# Changing a minibinder against a BFN domain-containing protein

The target is a BFN domain-containing protein from Spirochaetota, possibly just one domain of it.

Target sequence: MFIKAEIWTVGRTENGMAALLRLPSSARCVPVYVDSAEAQAILTSLAGVKEQPPRMTEVLNSFCKAVSIKAESVEILKSGSPGKYRSIIHFTGNETRFSLNTRTPDALALALRAGIPIFLEENISEEDSISVSMAEPEMPFAIQLSRLQEELSRRVDEEDYEQAAKIRDRIHQIEERIRAGNE

Starting binder: QPFSSEEAAALRKNGIFLRAFTYEQLAGLYIAQNGSLDDEEDKKLIAELYEKLSKRDEKFLKENYQ

The predicted pose of the binder on its target:
Amino acid sequence: MFIKAEIWTVGRTENGMAALLRLPSSARCVPVYVDSAEAQAILTSLAGVKEQPPRMTEVLNSFCKAVSIKAESVEILKSGSPGKYRSIIHFTGNETRFSLNTRTPDALALALRAGIPIFLEENISEEDSISVSMAEPEMPFAIQLSRLQEELSRRVDEEDYEQAAKIRDRIHQIEERIRAGNE
Amino acid sequence: QPFSSEEAAALRKNGIFLRAFTYEQLAGLYIAQNGSLDDEEDKKLIAELYEKLSKRDEKFLKENYQ
């Protein structure tokens, strides 16, 4: 059983560079870790930037067009090891269907270039999806405090005093970090 | 900039933090693959890539931090 996913972006994380596959109606993503060349291939495909000379995934896409073979979809499956994936590209042509195994980052780049859907095996989305937050190079403490103070006010208005107390604790923690950083 | 110890602990509990690529980091990826970034067409490619990725990052920030 499979669930449709979309490539949201490629970014830097504490664990390396990752392509993020966004799940339907969800803030959760599945990270696919990539090396430098794989990141560049996915980023240029995502942004619609043409490289010269083209990468092999773009060459493959052009070859399929030249011989009237259509890439239809990408499936990403769990491998035997936890956190490891394998990918299958499905094709049609000359009244037949066939598929090829490939490395997941290459399948992602092809999917973007060919404009085809990506499907995750359902146990990947259940077991490997995580929450993602965008780390700004600098999020001023003033903005963090302002957001928390707005939420605090809302929780107090709703008489949710348990959450309000937790928010106050977070505000105090940030204020203490400001003082500690000034030393 | 590495994450603080507290941010790293929050990441392990709540998911991951994603950092956008800077222009210098995109140029660095290119140089690692191609040896240099002296060609004007390649400089234009990296500048275009940075611009488009920055717009995607700005959209994310507006949707999640406003």

All structures and binding outcomes here were predicted by computer, not measured in the lab.

## Arg19→Ser/Gln33→Asn

Binder Arg19 lay in a loop and Gln33 in helix 2, with unknown contacts because the starting design could not be placed reliably.

Computed binding rose sharply, making this variant the current lead. Ser19 hydrogen-bonded to target Arg12, while Asn33 hydrogen-bonded to target Gln40 and the backbone of Ser36 and Ala37. Short polar side chains may suit both spots, though neither change was tested alone.

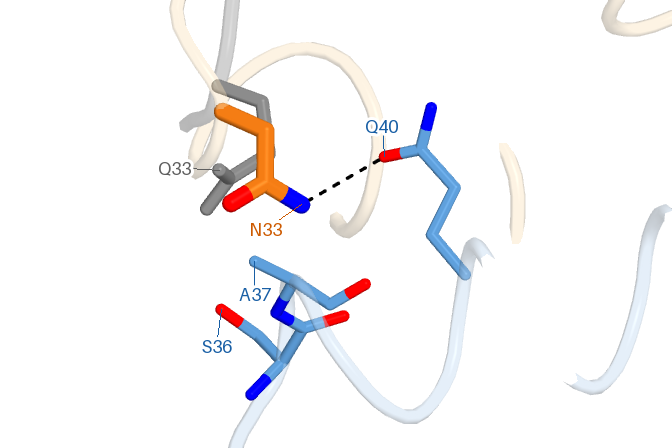
Gln33→Asn beside target Ser36, Ala37 and Gln40, with the old side chain gray, the new one orange and target residues blue. These views use one predicted model apiece and draw its polar contacts as dashes; the text follows the consensus of the predictions, so the two can differ.

## Ala10→Met/Asn14→Gln/Ile16→Lys

Binder Ala10 and Asn14, in helix 1, touched target Val132 and Ile130, respectively. Loop residue Ile16 met target Gly11, Leu20 and Pro31.

The variant scored far below the current lead and had no dependable placement. Lysine may have brought charge into a nonpolar patch, or the longer helix side chains may have crowded it.

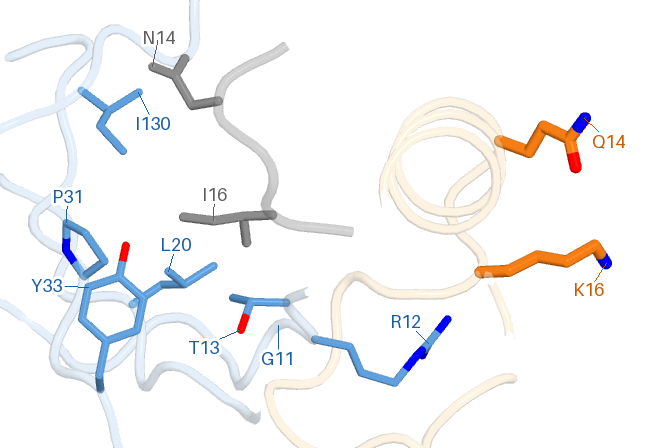
Ile16→Lys and Asn14→Gln overlaid on the earlier pose, near target Leu20, Pro31 and Ile130.

## Gln1→Glu/Phe21→Ile

At the binder's N-terminus, Gln1 made a backbone hydrogen bond to target Trp8. Loop residue Phe21 rested against target Val10, Arg12 and Leu43.

These changes were predicted to destabilize the complex severely, leaving its arrangement uncertain. Isoleucine may not fill the ring's space, although the added terminal charge could also matter.

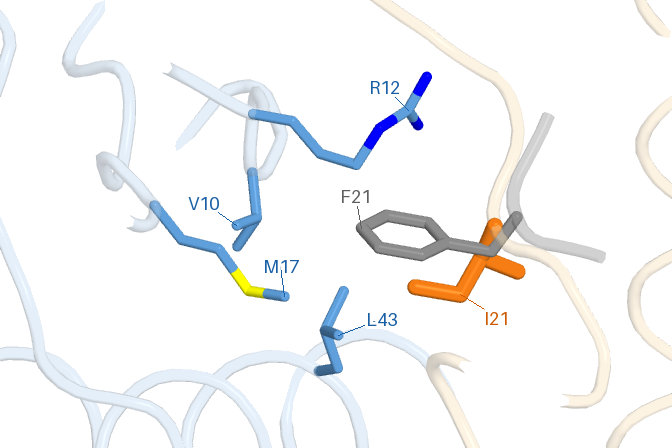
Phe21→Ile overlaid on the earlier pose, among target Val10, Arg12, Met17 and Leu43.

## Ala20→Trp/Tyr30→Leu

The binder's loop residue Ala20 only grazed target Arg12, and Tyr30, in helix 2, leaned on target Gln40.

Computed binding fell steeply. Leu30 still touched target Gln40, and Trp20 reached target Met134 and Pro140, but the binder moved. Accommodating the bulky indole may have forced a poorer overall fit.

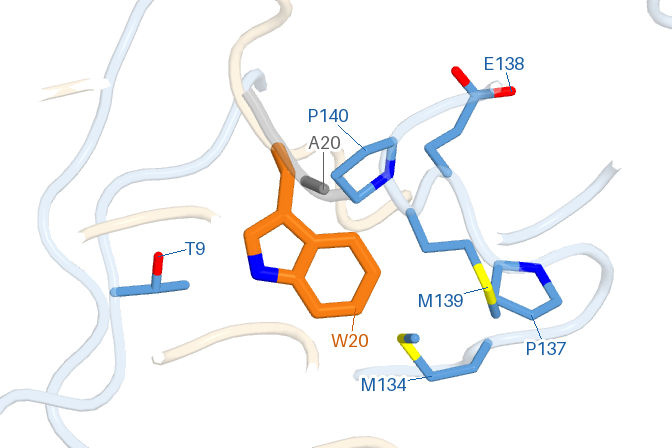
Ala20→Trp near target Met134 and Pro140, with the old binder overlaid on the new pose.

## Phe3→Tyr/Glu58→Ala

Binder Phe3, in the N-terminal loop, lay against target Trp8. Glu58, in helix 3, had no consistent partner on the target.

The pair badly underperformed in silico and yielded no trustworthy pose. The added hydroxyl may be unwelcome at this aromatic contact, or Glu58 may have supported the binder's fold.

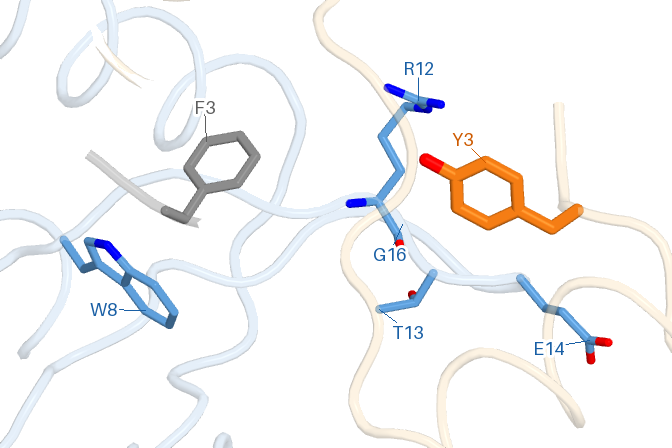
Phe3→Tyr overlaid on the earlier pose, with target Trp8, Arg12 and Thr13.

## Pro2→Trp/Asn14→Tyr/Phe21→Leu

Binder Pro2 brushed target Trp8, Asn14 touched target Ile130, and Phe21 covered target Val10, Arg12 and Leu43.

Predicted binding dropped greatly, and no reliable complex emerged. Both aliphatic replacements of Phe21 had now accompanied losses, as had both enlargements of Asn14. Side-chain shape may matter at these positions, though neither was isolated.

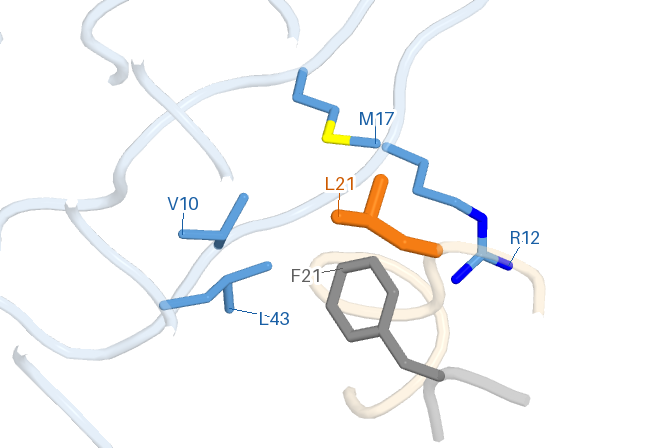
Phe21→Leu overlaid on the earlier pose, among target Val10, Arg12, Met17 and Leu43.

## Phe17→Tyr/Phe60→Val/Leu61→Tyr

The binder's loop residue Phe17 shared a backbone-to-backbone hydrogen bond with target Arg12. Phe60 and Leu61, in helix 3, made no lasting target contact.

This variant scored far above the current lead and replaced it. Tyr17 kept the backbone bond, and Val60 and Tyr61 still had no steady partners. Elsewhere, binder Lys13 gained target Met134 and binder Lys52 gained target Val49, while some contacts with target Leu20 and Arg12 vanished. The changed residues' own contacts do not explain the gain.

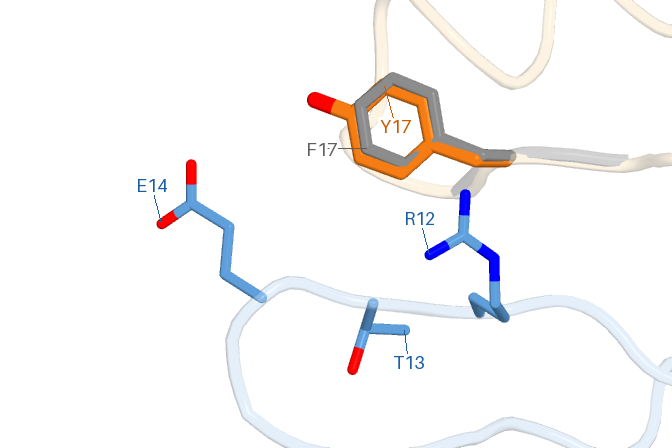
Phe17→Tyr beside target Arg12, Thr13 and Glu14.

## Glu7→Arg/Lys13→Asn/Tyr17→Asp

In binder helix 1, Glu7 formed a salt bridge with target Arg22 and touched Trp8 and Val132, while Lys13 met target Met134. Binder Tyr17 held the backbone bond to target Arg12.

A large loss of computed binding followed. The binder shifted, Arg7 and Asn13 found no steady partners, and Asp17 lost the backbone bond. Placing a positive charge opposite target Arg22 plausibly contributed.

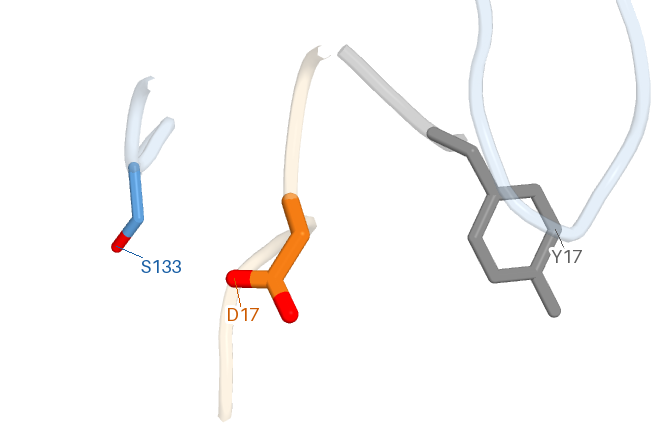
Tyr17→Asp near target Ser133, with the old binder overlaid on the new pose.

## Pro2→Asp/Leu29→Lys/Glu48→Phe

The backbone of binder Pro2 hydrogen-bonded to target Trp8. Leu29, in helix 2, contacted target Ser36 and Gln40, and Glu48, in helix 3, contacted target Val49.

The variant fell far short in silico, with no credible placement. Losing proline may have loosened the N-terminus, or lysine may fit poorly against the target helix.

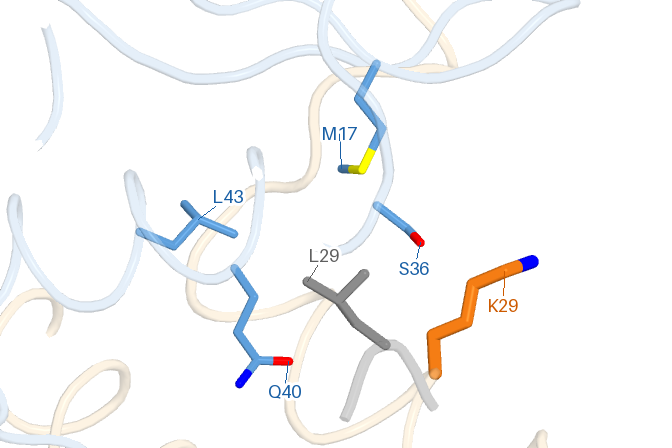
Leu29→Lys overlaid on the earlier pose, near target Met17, Ser36, Gln40 and Leu43.

## Glu6→Asp/Ala9→Glu/Leu29→Phe

In binder helix 1, Glu6 skimmed target Val132 and Met134, and Ala9 skimmed Met134. Binder Leu29 sat against target Ser36 and Gln40.

Computed binding went down markedly. Asp6 remained peripheral, Glu9 pressed against target Met134, and Phe29 met target Arg12, Met17 and Leu43 instead of leucine's partners. The ring may suit this site less well, or aspartate may have weakened helix 1.

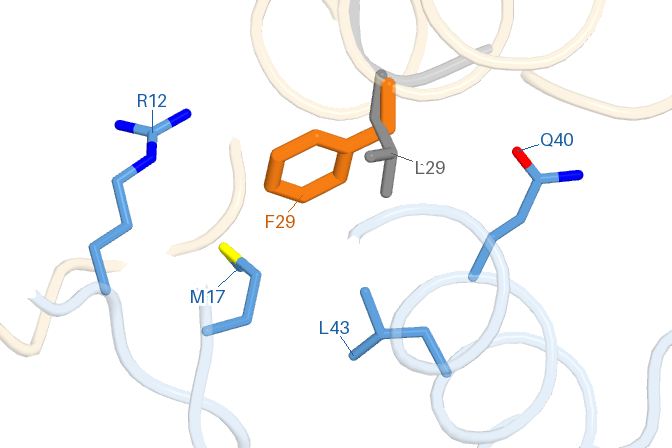
Leu29→Phe among target Arg12, Met17, Gln40 and Leu43, with the old binder overlaid on the new pose.

## Glu6→Asp/Leu11→Asn/Arg56→Lys

Binder Glu6 was peripheral, whereas Leu11, also in helix 1, nestled among target Trp8, Ile130 and Val132. Arg56, in helix 3, hydrogen-bonded to the backbone of target Ile7 and Trp8.

The trio scored well below the current lead. The binder moved, with Asp6 out of steady contact, Asn11 grazing target Asn15 and Ile130, and Lys56 touching target Leu46. Asparagine probably cannot replace leucine's hydrophobic contact, and lysine offers fewer hydrogen-bonding directions than arginine.

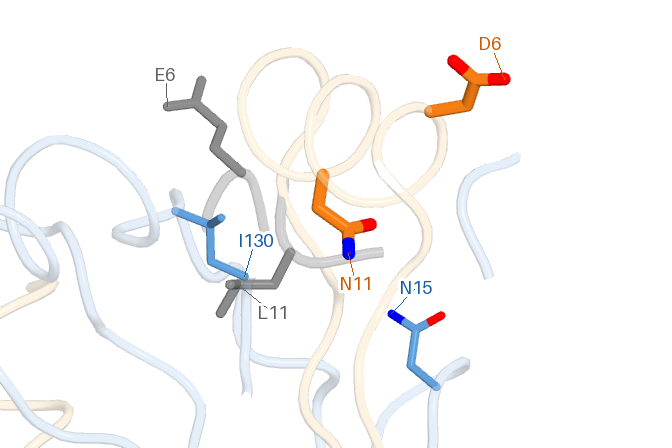
Leu11→Asn and Glu6→Asp with target Asn15 and Ile130, the old binder overlaid on the new pose.

## Leu11→Lys/Ile16→Val

Binder Leu11 occupied the patch formed by target Trp8, Ile130 and Val132, and Ile16 lay against target Leu20 and Pro31.

Substantial destabilization was predicted. In a displaced pose, Lys11 formed a salt bridge with target Glu14, and Val16 touched target Ile130 and made backbone bonds with Ser131 and Ser133. These apparently could not replace the original nonpolar contacts, including several with target Trp8.

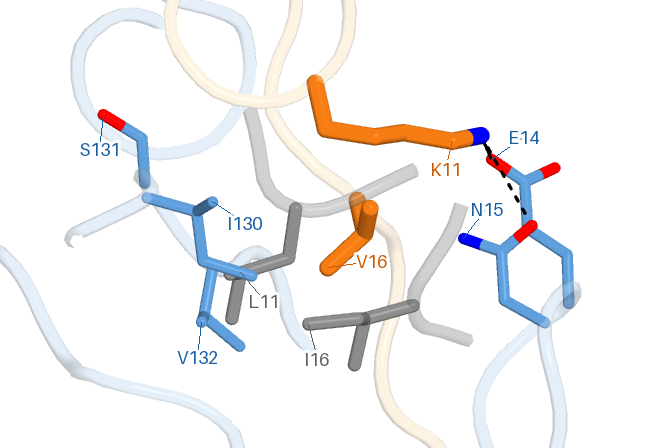
Ile16→Val and Leu11→Lys with target Glu14, Ile130 and Ser131, the old binder overlaid on the new pose.

## Glu7→Trp/Glu48→Ile

Binder Glu7 paired with target Arg22 beside Trp8 and Val132, while Glu48 touched target Val49.

Computed binding plunged, and the binder could not be positioned reliably. Tryptophan cannot make the salt bridge, a plausible cause, although both hydrophobic replacements of Glu48 also came with losses.

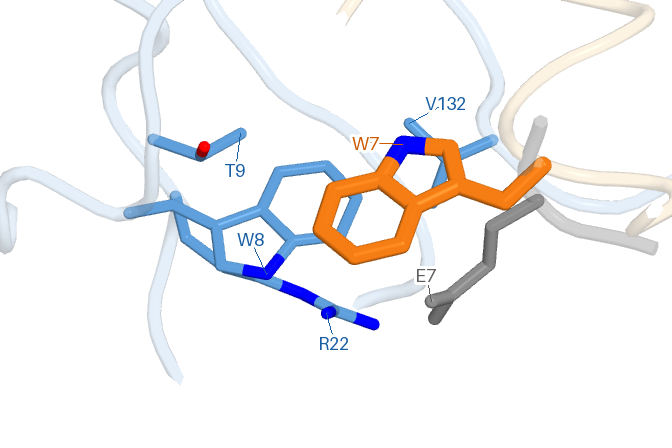
Glu7→Trp overlaid on the earlier pose, near target Trp8, Thr9, Arg22 and Val132.

## Ala10→Met/Leu29→Met/Leu53→Met

Binder Ala10 touched target Val132, Leu29 touched target Ser36 and Gln40, and Leu53, in helix 3, touched target Leu43 and Ala47.

The variant underperformed by a wide margin in silico, and its pose changed. Met10 had no steady partner, Met29 met target Ala39, Gln40 and Leu43, and Met53 kept only target Leu43. Both variants carrying Met10 fared poorly, perhaps because that position has little room.

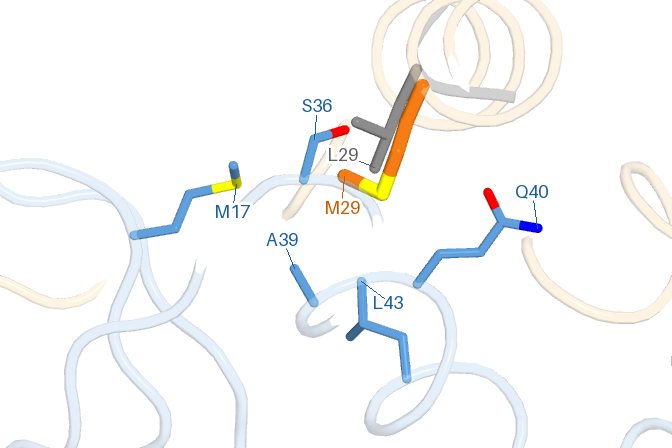
Leu29→Met near target Ala39, Gln40 and Leu43, with the old binder overlaid on the new pose.

## Glu7→Asp/Leu18→Ile/Leu53→Phe

Binder Glu7 bridged to target Arg22, loop residue Leu18 lightly touched target Trp8 through Gly11 and Leu20, and Leu53 met target Leu43 and Ala47.

Predicted binding declined heavily. Asp7 hydrogen-bonded to target Ser133 and Met134 but lost the salt bridge, Ile18 stayed marginal, and Phe53 added target Leu46. The binder shifted, pulling its Ala10 and Leu11 off target Val132. Position 7 may need glutamate's reach as well as its charge.

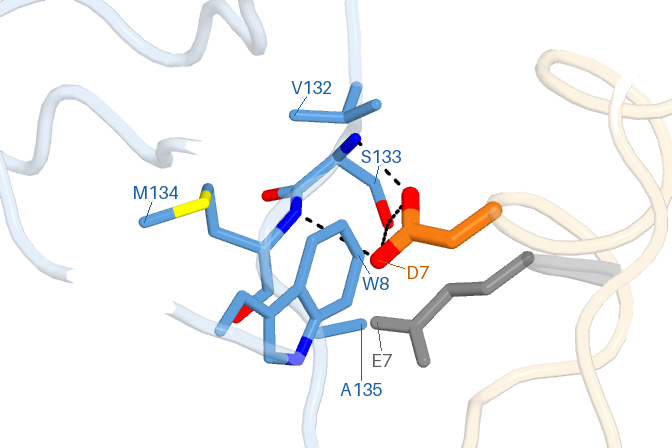
Glu7→Asp near target Trp8, Val132, Ser133 and Met134, with the old binder overlaid on the new pose.

## What the predictions favor

The best design, with a confidently predicted interface and computed binding far above the start, carried Arg19→Ser/Gln33→Asn and Phe17→Tyr/Phe60→Val/Leu61→Tyr.

Final binder: QPFSSEEAAALRKNGIYLSAFTYEQLAGLYIANNGSLDDEEDKKLIAELYEKLSKRDEKVYKENYQ

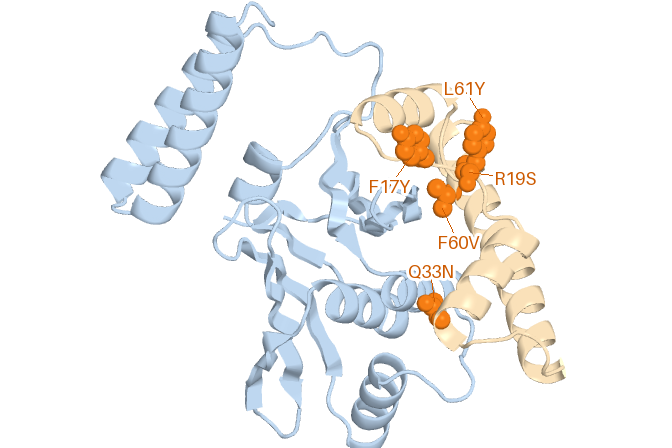
The final complex, with the target pale blue, the binder pale orange and side chains that differ from the start as orange spheres.

Because changes came in groups, preferences at single positions are inferences. The predictions favor nonpolar binder residues on the target's hydrophobic patches: Phe3 and Leu11 at Trp8, a small Ala10 at Val132, Ile16 at Leu20 and Pro31, and an aromatic Phe21 at Val10, Met17 and Leu43. Leucines at binder positions 29 and 53 suit the target helix running from Ser36 to Ala47.

The favored polar anchors are binder Glu7 for target Arg22, Asn33 for target Ser36, Ala37 and Gln40, and Arg56 for the backbone of target Ile7 and Trp8. The backbones of binder Pro2 and Tyr17 add bonds to target Trp8 and Arg12.

The predictions argue against polar residues at binder positions 11 and 16, extra bulk at 10, 14 and 20, and losing the ring at 21 or the glutamate at 7. New contacts that came with a displaced binder consistently accompanied weaker predicted binding.